The target is a TetR/AcrR family transcriptional regulator from Lapidilactobacillus.

Target sequence: MPKTTFLNLSDARRREIDQLLVETFYDTPASQVKVATIVAKMGMSRGAFYKYFENIDDAFHYTLGQNAKVIRHDILYSIDDSDDNFFDGIENYLRWCTRLSRNSYYWQRLSLLTRSTAELAYREVQAIDVSSDFVKQVIAVIRKNQLNIDSDDEMISFLYFMLEMIISSLNDYIVNHWTTEQLLRDFGYRRKWLITNLEN

Starting minibinder sequence: MTIEEEFKEAVSNLKEDQMKSLGETAKEYMKENGIKSPSQLTKDDVIEIYTKLVNENKLPESYFDIAMDYAGEDLEGVQEFFKSIV

Modelled complex:
């Protein structure tokens, strides 16, 4: 994991490094990435790189974890912003993703995350903070739509299931070169299945 | 969409309370850092302003990314946006 020297950077400097790491990994397998490439992009020495990260694999897993957090945050944000219809929140997020410029930072995040889902850690490493007021607001939206979710443990499991479903849908969109219409049609089937089974 | 079009669409979709929070956060940041006009904001200043709002869950991370992409192409365009809201 990242070293304390990296974690103590200013928000501006850390976010600058985050972006350069995404630019490095989004289209290149981590096994093919060299420290020389990273330090050249960042305008830093090889010694400075090792003050931040143990090795390339450490930098890659950090980058992947941060991108998972960003994407999860925005999915949850879209659900919260949905006028109490969390399926509309998800659909709006998916549609928005299909409109992104292919050279945008956010598109690079999506490309990295969808390609690397097998490397995502256990729930404990990527935990949703259910004590957060933001997460509680999102859960309240979901409960207005989902009558058959009985316990907090079941709700947490449902949140992870939905996040995984969305990432899988985006992966299919990217890898299979789907149109927006194909993506939303496929999501519509999944939405239908969930509504039928969760409401009754 | 182009990067400029993404930024303009994102701005057009901001809710009234989000626009107010962004203006207030930018004003406070400028005062704390001795910045007299949005035309003096650097890319690093824009990063700090947006990071604060994202950390407070007032904006999605996507707005940070979109602002950063546009600031990379046209920092003056971002400065003009801030001029309209501070």
């Amino acid at each position: 994991m990242p070293k304390t020297t990296f974690l103590n950077l200013s928000d501006a400097r850390r976010r600058e490094i985050d972006q350069l790491l995404v630019e490095t990994f989004y289209d290149t397998p981590a096994s093919q990435v060299k420290v020389a490439t990273i330090v050249a992009k960042m305008g830093m020495s090889r010694g400075a790189f090792y003050k931040y990260f143990e090795n390339i694999d450490d930098a890659f897993h950090y980058t992947l974890g941060q991108n998972a957090k960003v994407i999860r945050h925005d999915i949850l944000y879209s659900i919260d912003d949905s006028d109490d219809n969390f399926f509309d929140g998800i659909e709006n997020y998916l549609r928005w993703c299909t409109r992104l410029s292919r050279n945008s930072y956010y598109w690079q995040r999506l490309s990295l995350l969808t390609r690397s889902t097998a490397e995502l850690a256990y729930r404990e490493v990527q935990a949703i903070d259910v004590s957060s007021d933001f997460v509680k607001q999102v859960i309240a939206v979901i409960r207005k739509n989902q009558l058959n979710i009985d316990s907090d443990d079941e709700m947490i499991s449902f949140l992870y299931f939905m996040l995984e479903m969305i990432i899988s849908s985006l992966n299919d969109y990217i890898v299979n070169h789907w149109t927006t219409e194909q993506l939303l049609r496929d999501f519509g089937y999944r939405r239908k299945w969930l509504i039928t089974n969760l409401e009754n | 969409m182009t990067i400029e079009e993404e930024f303009k669409e994102a701005v057009s979709n901001l809710k009234e309370d989000q626009m107010k929070s962004l203006g207030e956060t930018a004003k406070e940041y400028m005062k704390e850092n001795g910045i007299k006009s949005p035309s003096q904001l650097t890319k690093d200043d824009v990063i700090e302003i947006y990071t604060k709002l994202v950390n407070e869950n007032k904006l999605p991370e996507s707005y940070f990314d979109i602002a950063m992409d546009y600031a990379g192409e046209d920092l003056e365009g971002v400065q003009e946006f801030f001029k309209s809201i501070v």

Every structure and outcome described here is a computed prediction, plausible but not checked by measurement.

## Trial 1: K83E

Is K83E a substitution we would regret ordering? No, it is predicted to improve binding. Position 83 sits in the binder's fifth helix, and neither lysine nor glutamate makes a lasting contact with the target from there. The substitution makes the binder more negative, but the contacts do not explain the gain. K83E is carried forward.

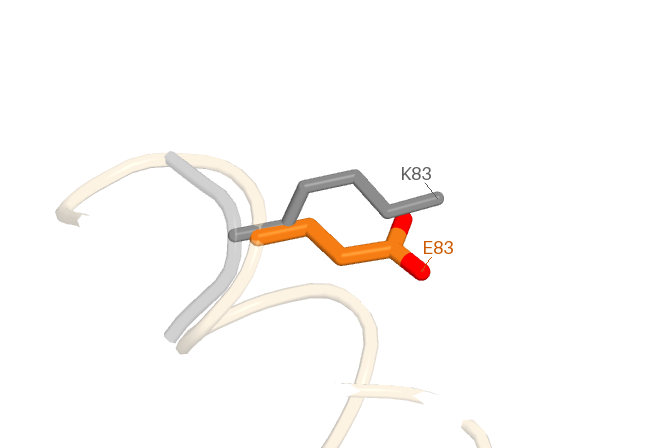
K83E, with the old side chain gray and the new one orange; target residues, blue in the close-ups, are too distant to appear here. Each close-up shows one of several predicted models, with close polar atoms joined by dashes; only those that persist from model to model count as bonds in the text.

## Trial 2: D69R

Would D69R make this binder worse at binding the target, or better? Far worse, according to the prediction. In the fourth helix, D69 rests against the target's S104 and Y105 and hydrogen bonds to the Y105 backbone. Arginine, longer and opposite in charge, keeps none of this. The binder's M1, I3 and E6 also lose contacts, and a hydrogen bond gained by its E48 apparently cannot compensate.

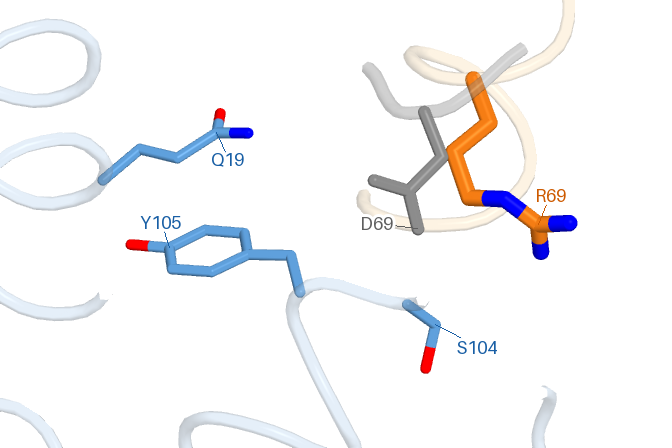
D69R beside the target's Q19, S104 and Y105.

## Trial 3: E9R

Which bin does E9R belong in: stronger binder, weaker binder, or no change? Weaker, and by a large predicted margin. E9, in the first helix, forms a salt bridge with the target's R99. Arginine replaces that pairing with two neighboring positive charges, which probably repel. The binder's M1 also comes away from R99, and its I3 and D69 from the target's S104.

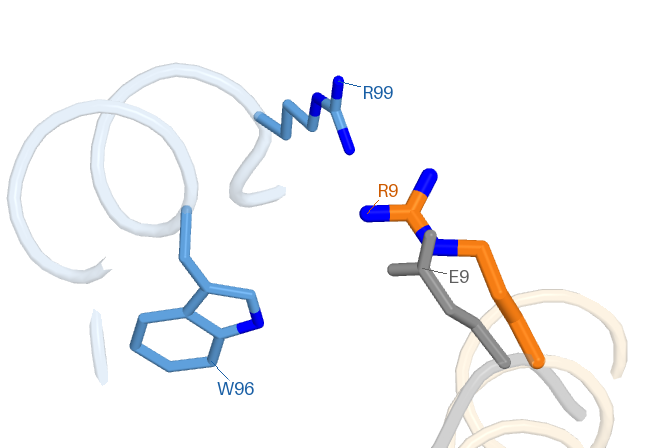
E9R with the target's W96 and R99.

## Trial 4: Q18N

If Q18N were made, would you call the result a stronger or weaker binder? Much weaker, as modelled. This second-helix residue hydrogen bonds to the target's Y77 both before and after. Farther off, the binder's M1, I3 and E6 lose contacts, while its K15 settles against the target's D81. Perhaps the shorter amide reaches Y77 only by shifting the binder, but the local contact does not explain the loss.

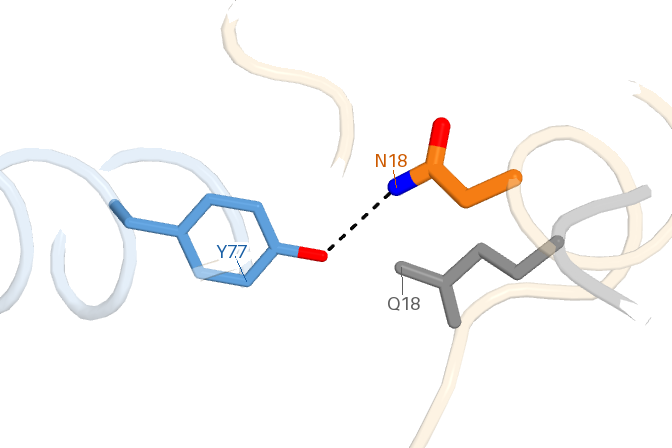
Q18N next to the target's Y77.

## Trial 5: D65F

Would we regret ordering D65F? Not really; predicted binding is about the same. D65, in the fourth helix, lies against the target's Y105, Y106 and R109 and forms a salt bridge with that arginine. Phenylalanine gives up the bridge, keeps those neighbors and also reaches the target's Q19 and V70, while the binder's T51 and M68 gain contacts. Broader packing may offset the lost charge pair. The best design so far keeps D65.

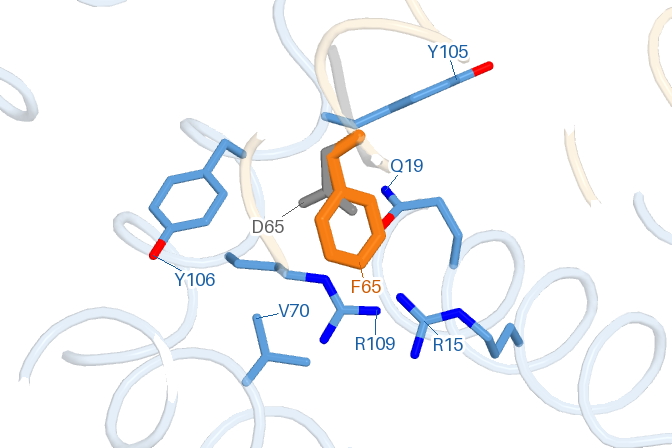
D65F among the target's R15, Q19, V70, Y105, Y106 and R109.

## Trial 6: T51D

Hypothetically, would T51D make binding worse or better? Far worse, the model predicts. From the third helix, T51 touches the target's D11 and R15 and hydrogen bonds to the latter. Aspartate makes a salt bridge with that arginine, but also presses a negative charge against D11. The repulsion, along with the cost of stripping water from a carboxylate, probably outweighs the new bridge.

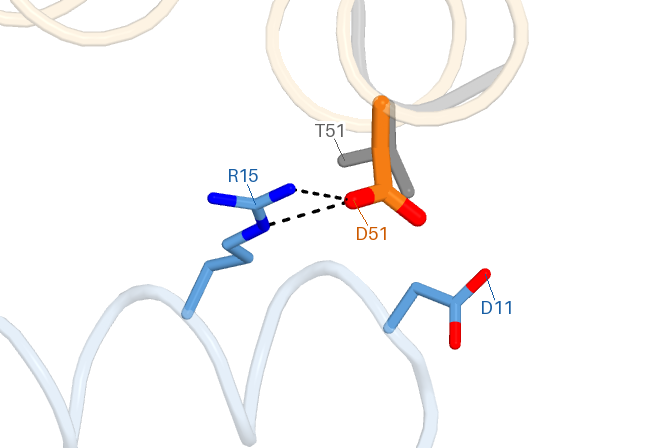
T51D with the target's D11 and R15.

## Trial 7: D65Q

Where would you sort D65Q: stronger, weaker, or no change? It is computed to be much weaker. Glutamine keeps the contact with the target's Y105 but loses Y106 and R109, salt bridge included. The binder's M1, I3 and E6 shed contacts too, although its E48 gains some. Unlike phenylalanine, glutamine seems to offer no extra packing in exchange for the missing charge.

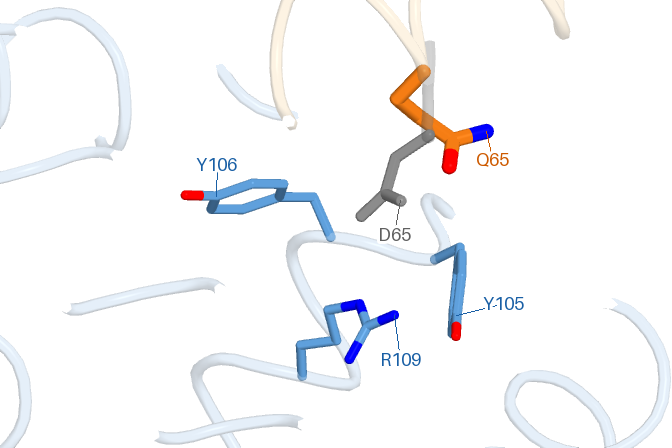
D65Q beside the target's Y105, Y106 and R109.

## Trial 8: I66T

With I66T in place, is the binder stronger or weaker? Weaker, by prediction. I66, in the fourth helix, only grazes the target's W96, and threonine has no persistent target contact. So small a contact is a thin explanation. The smaller, more polar side chain may also support the binder's own fold less well, along a helix that supplies much of the interface.

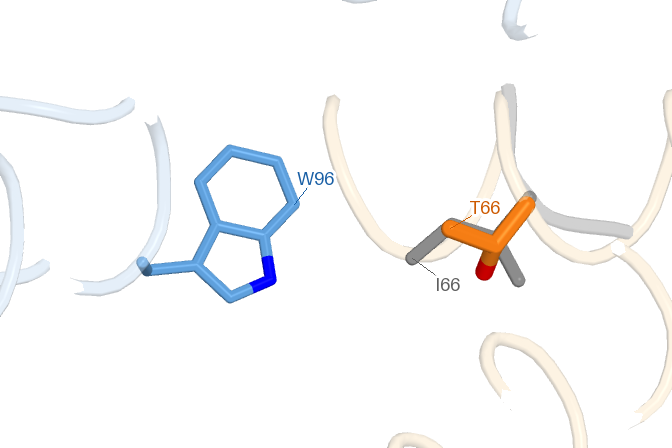
I66T near the target's W96.

## Trial 9: D44S

Is D44S an order we would come to regret? No, binding is expected to improve. D44, in the third helix, holds a negative charge near the target's E16. Serine is neutral and only brushes the target's A12. Relief of repulsion may help in this particular design, though the contacts alone cannot establish that. D44S joins K83E in the best design so far.

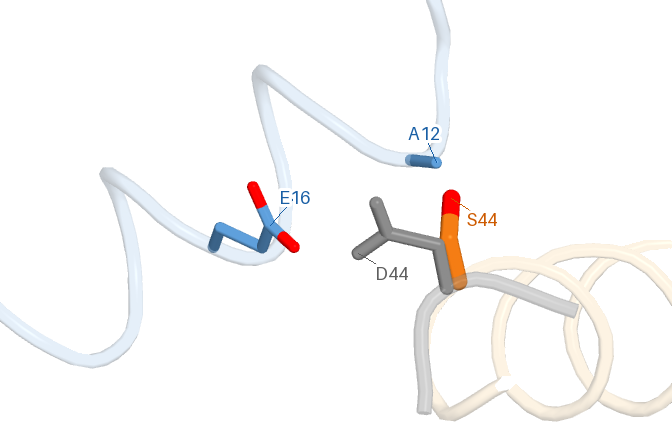
D44S with the target's A12 and E16.

## Trial 10: E9D

Would E9D leave the binder worse at its job, or better? Neither, in the prediction. Aspartate is shorter than glutamate but still forms the salt bridge with the target's R99. The binder's M1 loses a backbone hydrogen bond to R99, while its M68 gains contact with the target's Q19. Charge appears to matter more than length here, and E9 stays.

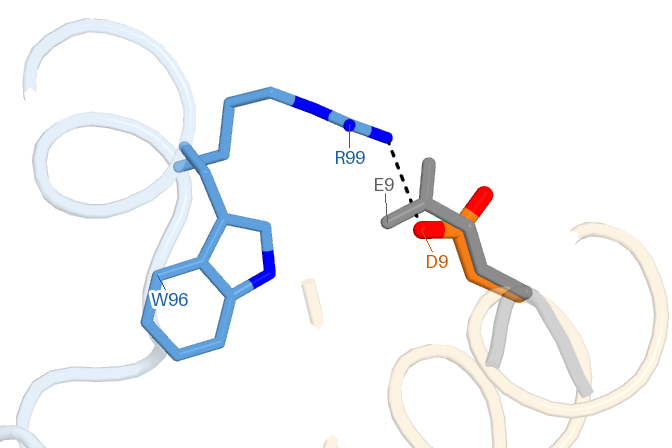
E9D beside the target's W96 and R99.

## Trial 11: E9L

Does E9L go under stronger binder, weaker binder, or no change? Weaker binder, as computed. Leucine cannot pair with the target's R99 and finds no other stable contact, and the binder's M1 again loses its backbone hydrogen bond. The series suggests a simple electrostatic order: either acid serves, a neutral leucine costs something, and a positive arginine costs a great deal.

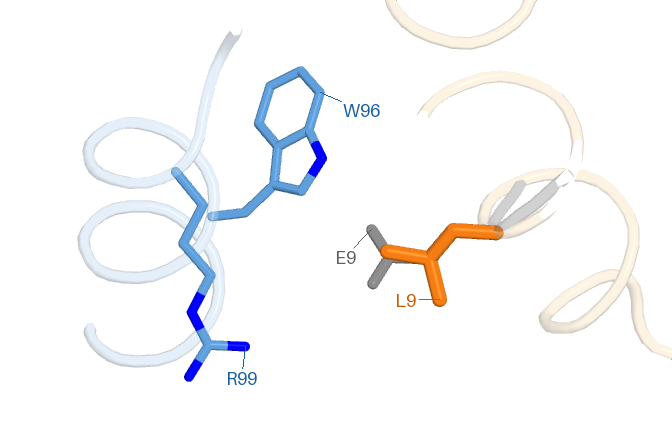
E9L near the target's W96 and R99.

## Trial 12: F64V

If we made F64V, would you expect a stronger or weaker binder? Stronger, the model says. Both side chains lean on the target's R15 from the fourth helix. With valine, the binder's M68 gains contact with the target's R15 and Q19, and its S44 hydrogen bonds to the target's E16, although its D65 and D69 lose some packing. Removing the bulky ring may let neighbors fit more closely. F64V is carried forward.

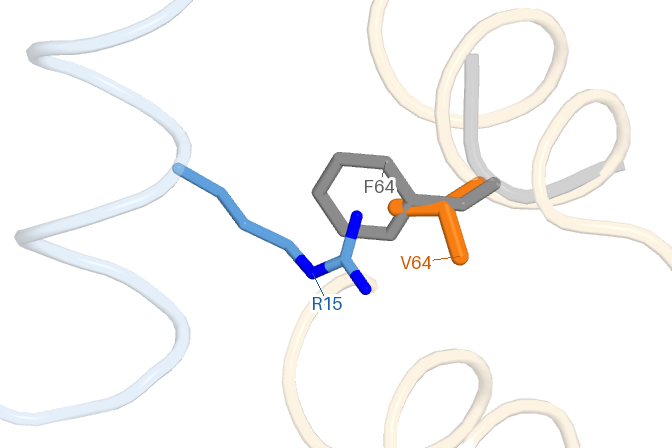
F64V against the target's R15.

## Trial 13: S44D

Would we be sorry to have ordered S44D? Not really; modelled binding is essentially unchanged. Aspartate touches the target's A12 and trades the hydrogen bond to its E16 for a close like charge, while the binder's I47 loses contact with E16. This reverses trial 9 without undoing its benefit, so any penalty for that charge seems to depend on the surroundings, which now include V64. S44 is retained.

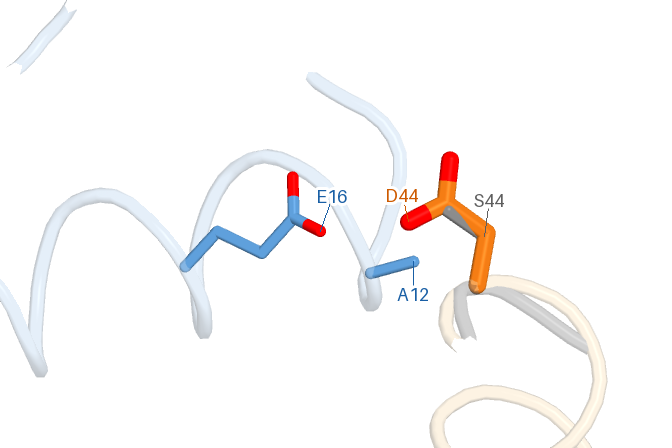
S44D beside the target's A12 and E16.

## Trial 14: D65L

Suppose we make D65L: does binding get worse or better? Far worse, by prediction. Leucine touches only the target's Y106, losing Y105 and the salt bridge to R109, and the binder adopts a different pose. Hydrophobicity alone is apparently no replacement for aspartate. Phenylalanine may have been tolerated because its broad ring reaches more of the target.

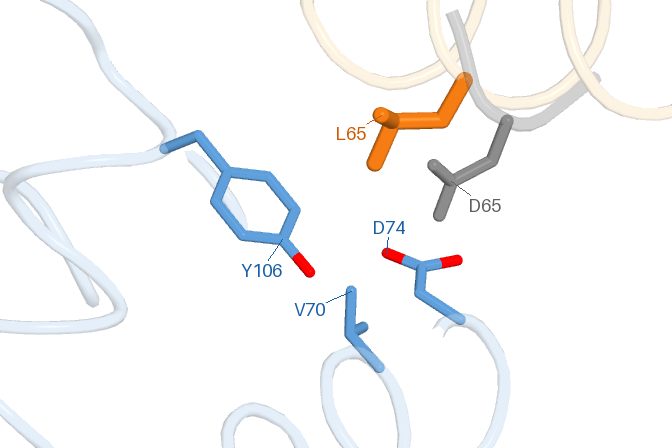
D65L, with the old binder laid onto the new pose, near the target's V70, D74 and Y106.

## Trial 15: S44G

Stronger, weaker, or no change: which bin takes S44G? No change in predicted binding. Glycine gives up the hydrogen bond to the target's E16 and makes only a glancing contact with its A12. That hydrogen bond therefore seems to contribute little, as is common when water can take a partner's place. The best design so far keeps serine.

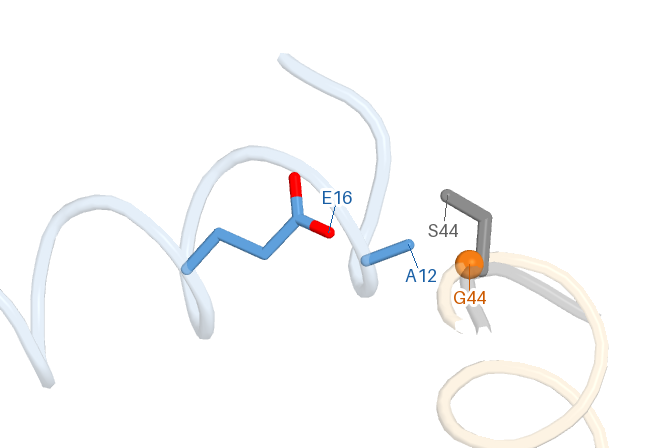
S44G near the target's A12 and E16.

## Trial 16: E6Q

Would you call the binder stronger or weaker after E6Q? Neither; it is predicted to be comparable. E6, in the first helix, lies against the target's L100 and hydrogen bonds to the backbone of its S101. Glutamine preserves both interactions and adds packing against S101. An amide can make this hydrogen bond too, so the charge looks dispensable. E6 remains.

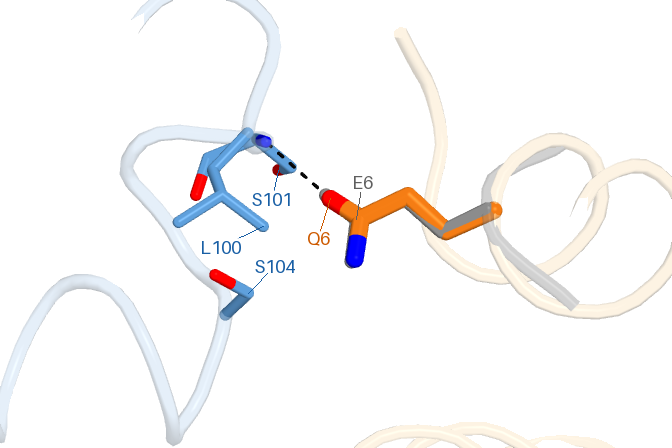
E6Q with the target's L100, S101 and S104.

## Trial 17: K15R

As far as binding goes, is K15R something to regret? Not really; the prediction is about the same. The binder's K15, in the loop after the first helix, forms a salt bridge with the target's D81. Arginine keeps the positive charge and the bridge, with no evident advantage, so lysine stays.

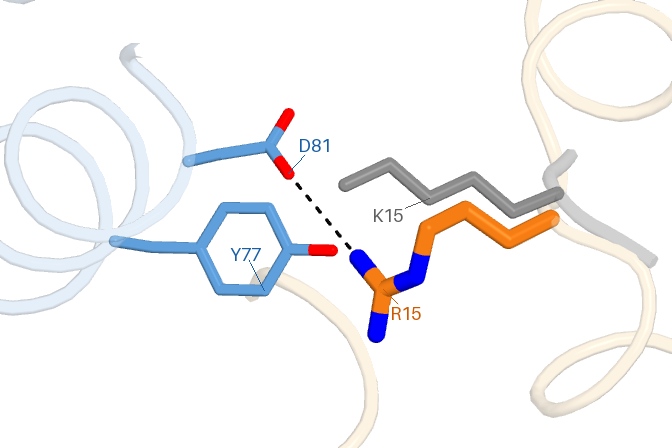
The binder's K15R beside the target's Y77 and D81.

## Trial 18: K15H

Would K15H make for worse binding or better? Neither, as modelled. Histidine, mostly uncharged at neutral pH, replaces the salt bridge to the target's D81 with a hydrogen bond. A polar partner for D81 appears sufficient, even without a full charge. The substitution is not carried forward.

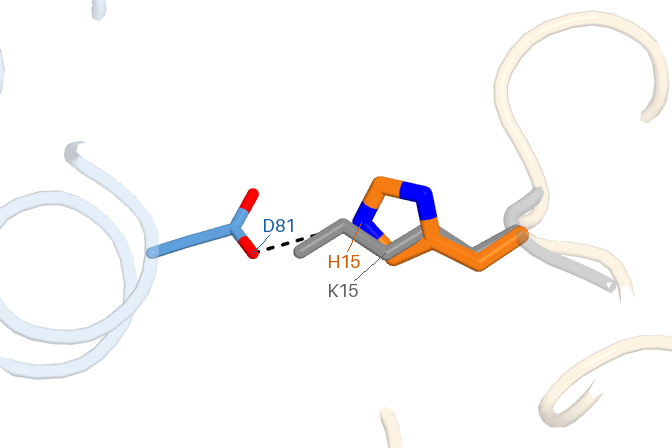
K15H next to the target's D81.

## What the target wants

The best design overall comes from trial 12 and carries K83E, D44S and F64V. It is predicted to bind far better than the starting design, and its interface is modelled with confidence.

Final sequence: MTIEEEFKEAVSNLKEDQMKSLGETAKEYMKENGIKSPSQLTKSDVIEIYTKLVNENKLPESYVDIAMDYAGEDLEGVQEFFESIV

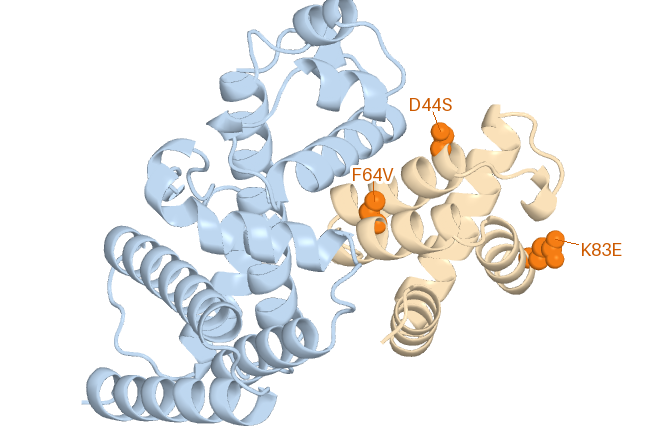
The whole final complex, with the target pale blue, the binder pale orange and the side chains that differ from the start as orange spheres.

The predictions favor an interface built around the binder's fourth helix. Aspartate suits position 65, where it pairs with the target's R109, and position 69, where it bonds to the backbone of the target's Y105. Phenylalanine is tolerated at 65, and valine is preferred to phenylalanine at 64. On the same helix, E61 pairs with the target's R15 and S62 lies against the target's W96 and Y106, though neither position was varied.

Around that center, the model favors an acid at binder position 9 facing the target's R99, glutamine at 18 facing its Y77, and neutral threonine at 51 beside its D11 and R15. Binder positions 6 and 15 accept the hydrogen-bonding alternatives tried. Serine at 44 helps before F64V, while afterward aspartate and glycine do about as well. Glutamate at 83 is favored for no visible reason at the interface.

The predictions argue against arginine at binder positions 9 or 69, leucine at 9, glutamine or leucine at 65, and aspartate at 51, where a new salt bridge comes with a like-charged neighbor. They also disfavor Q18N and I66T, modest as those substitutions look.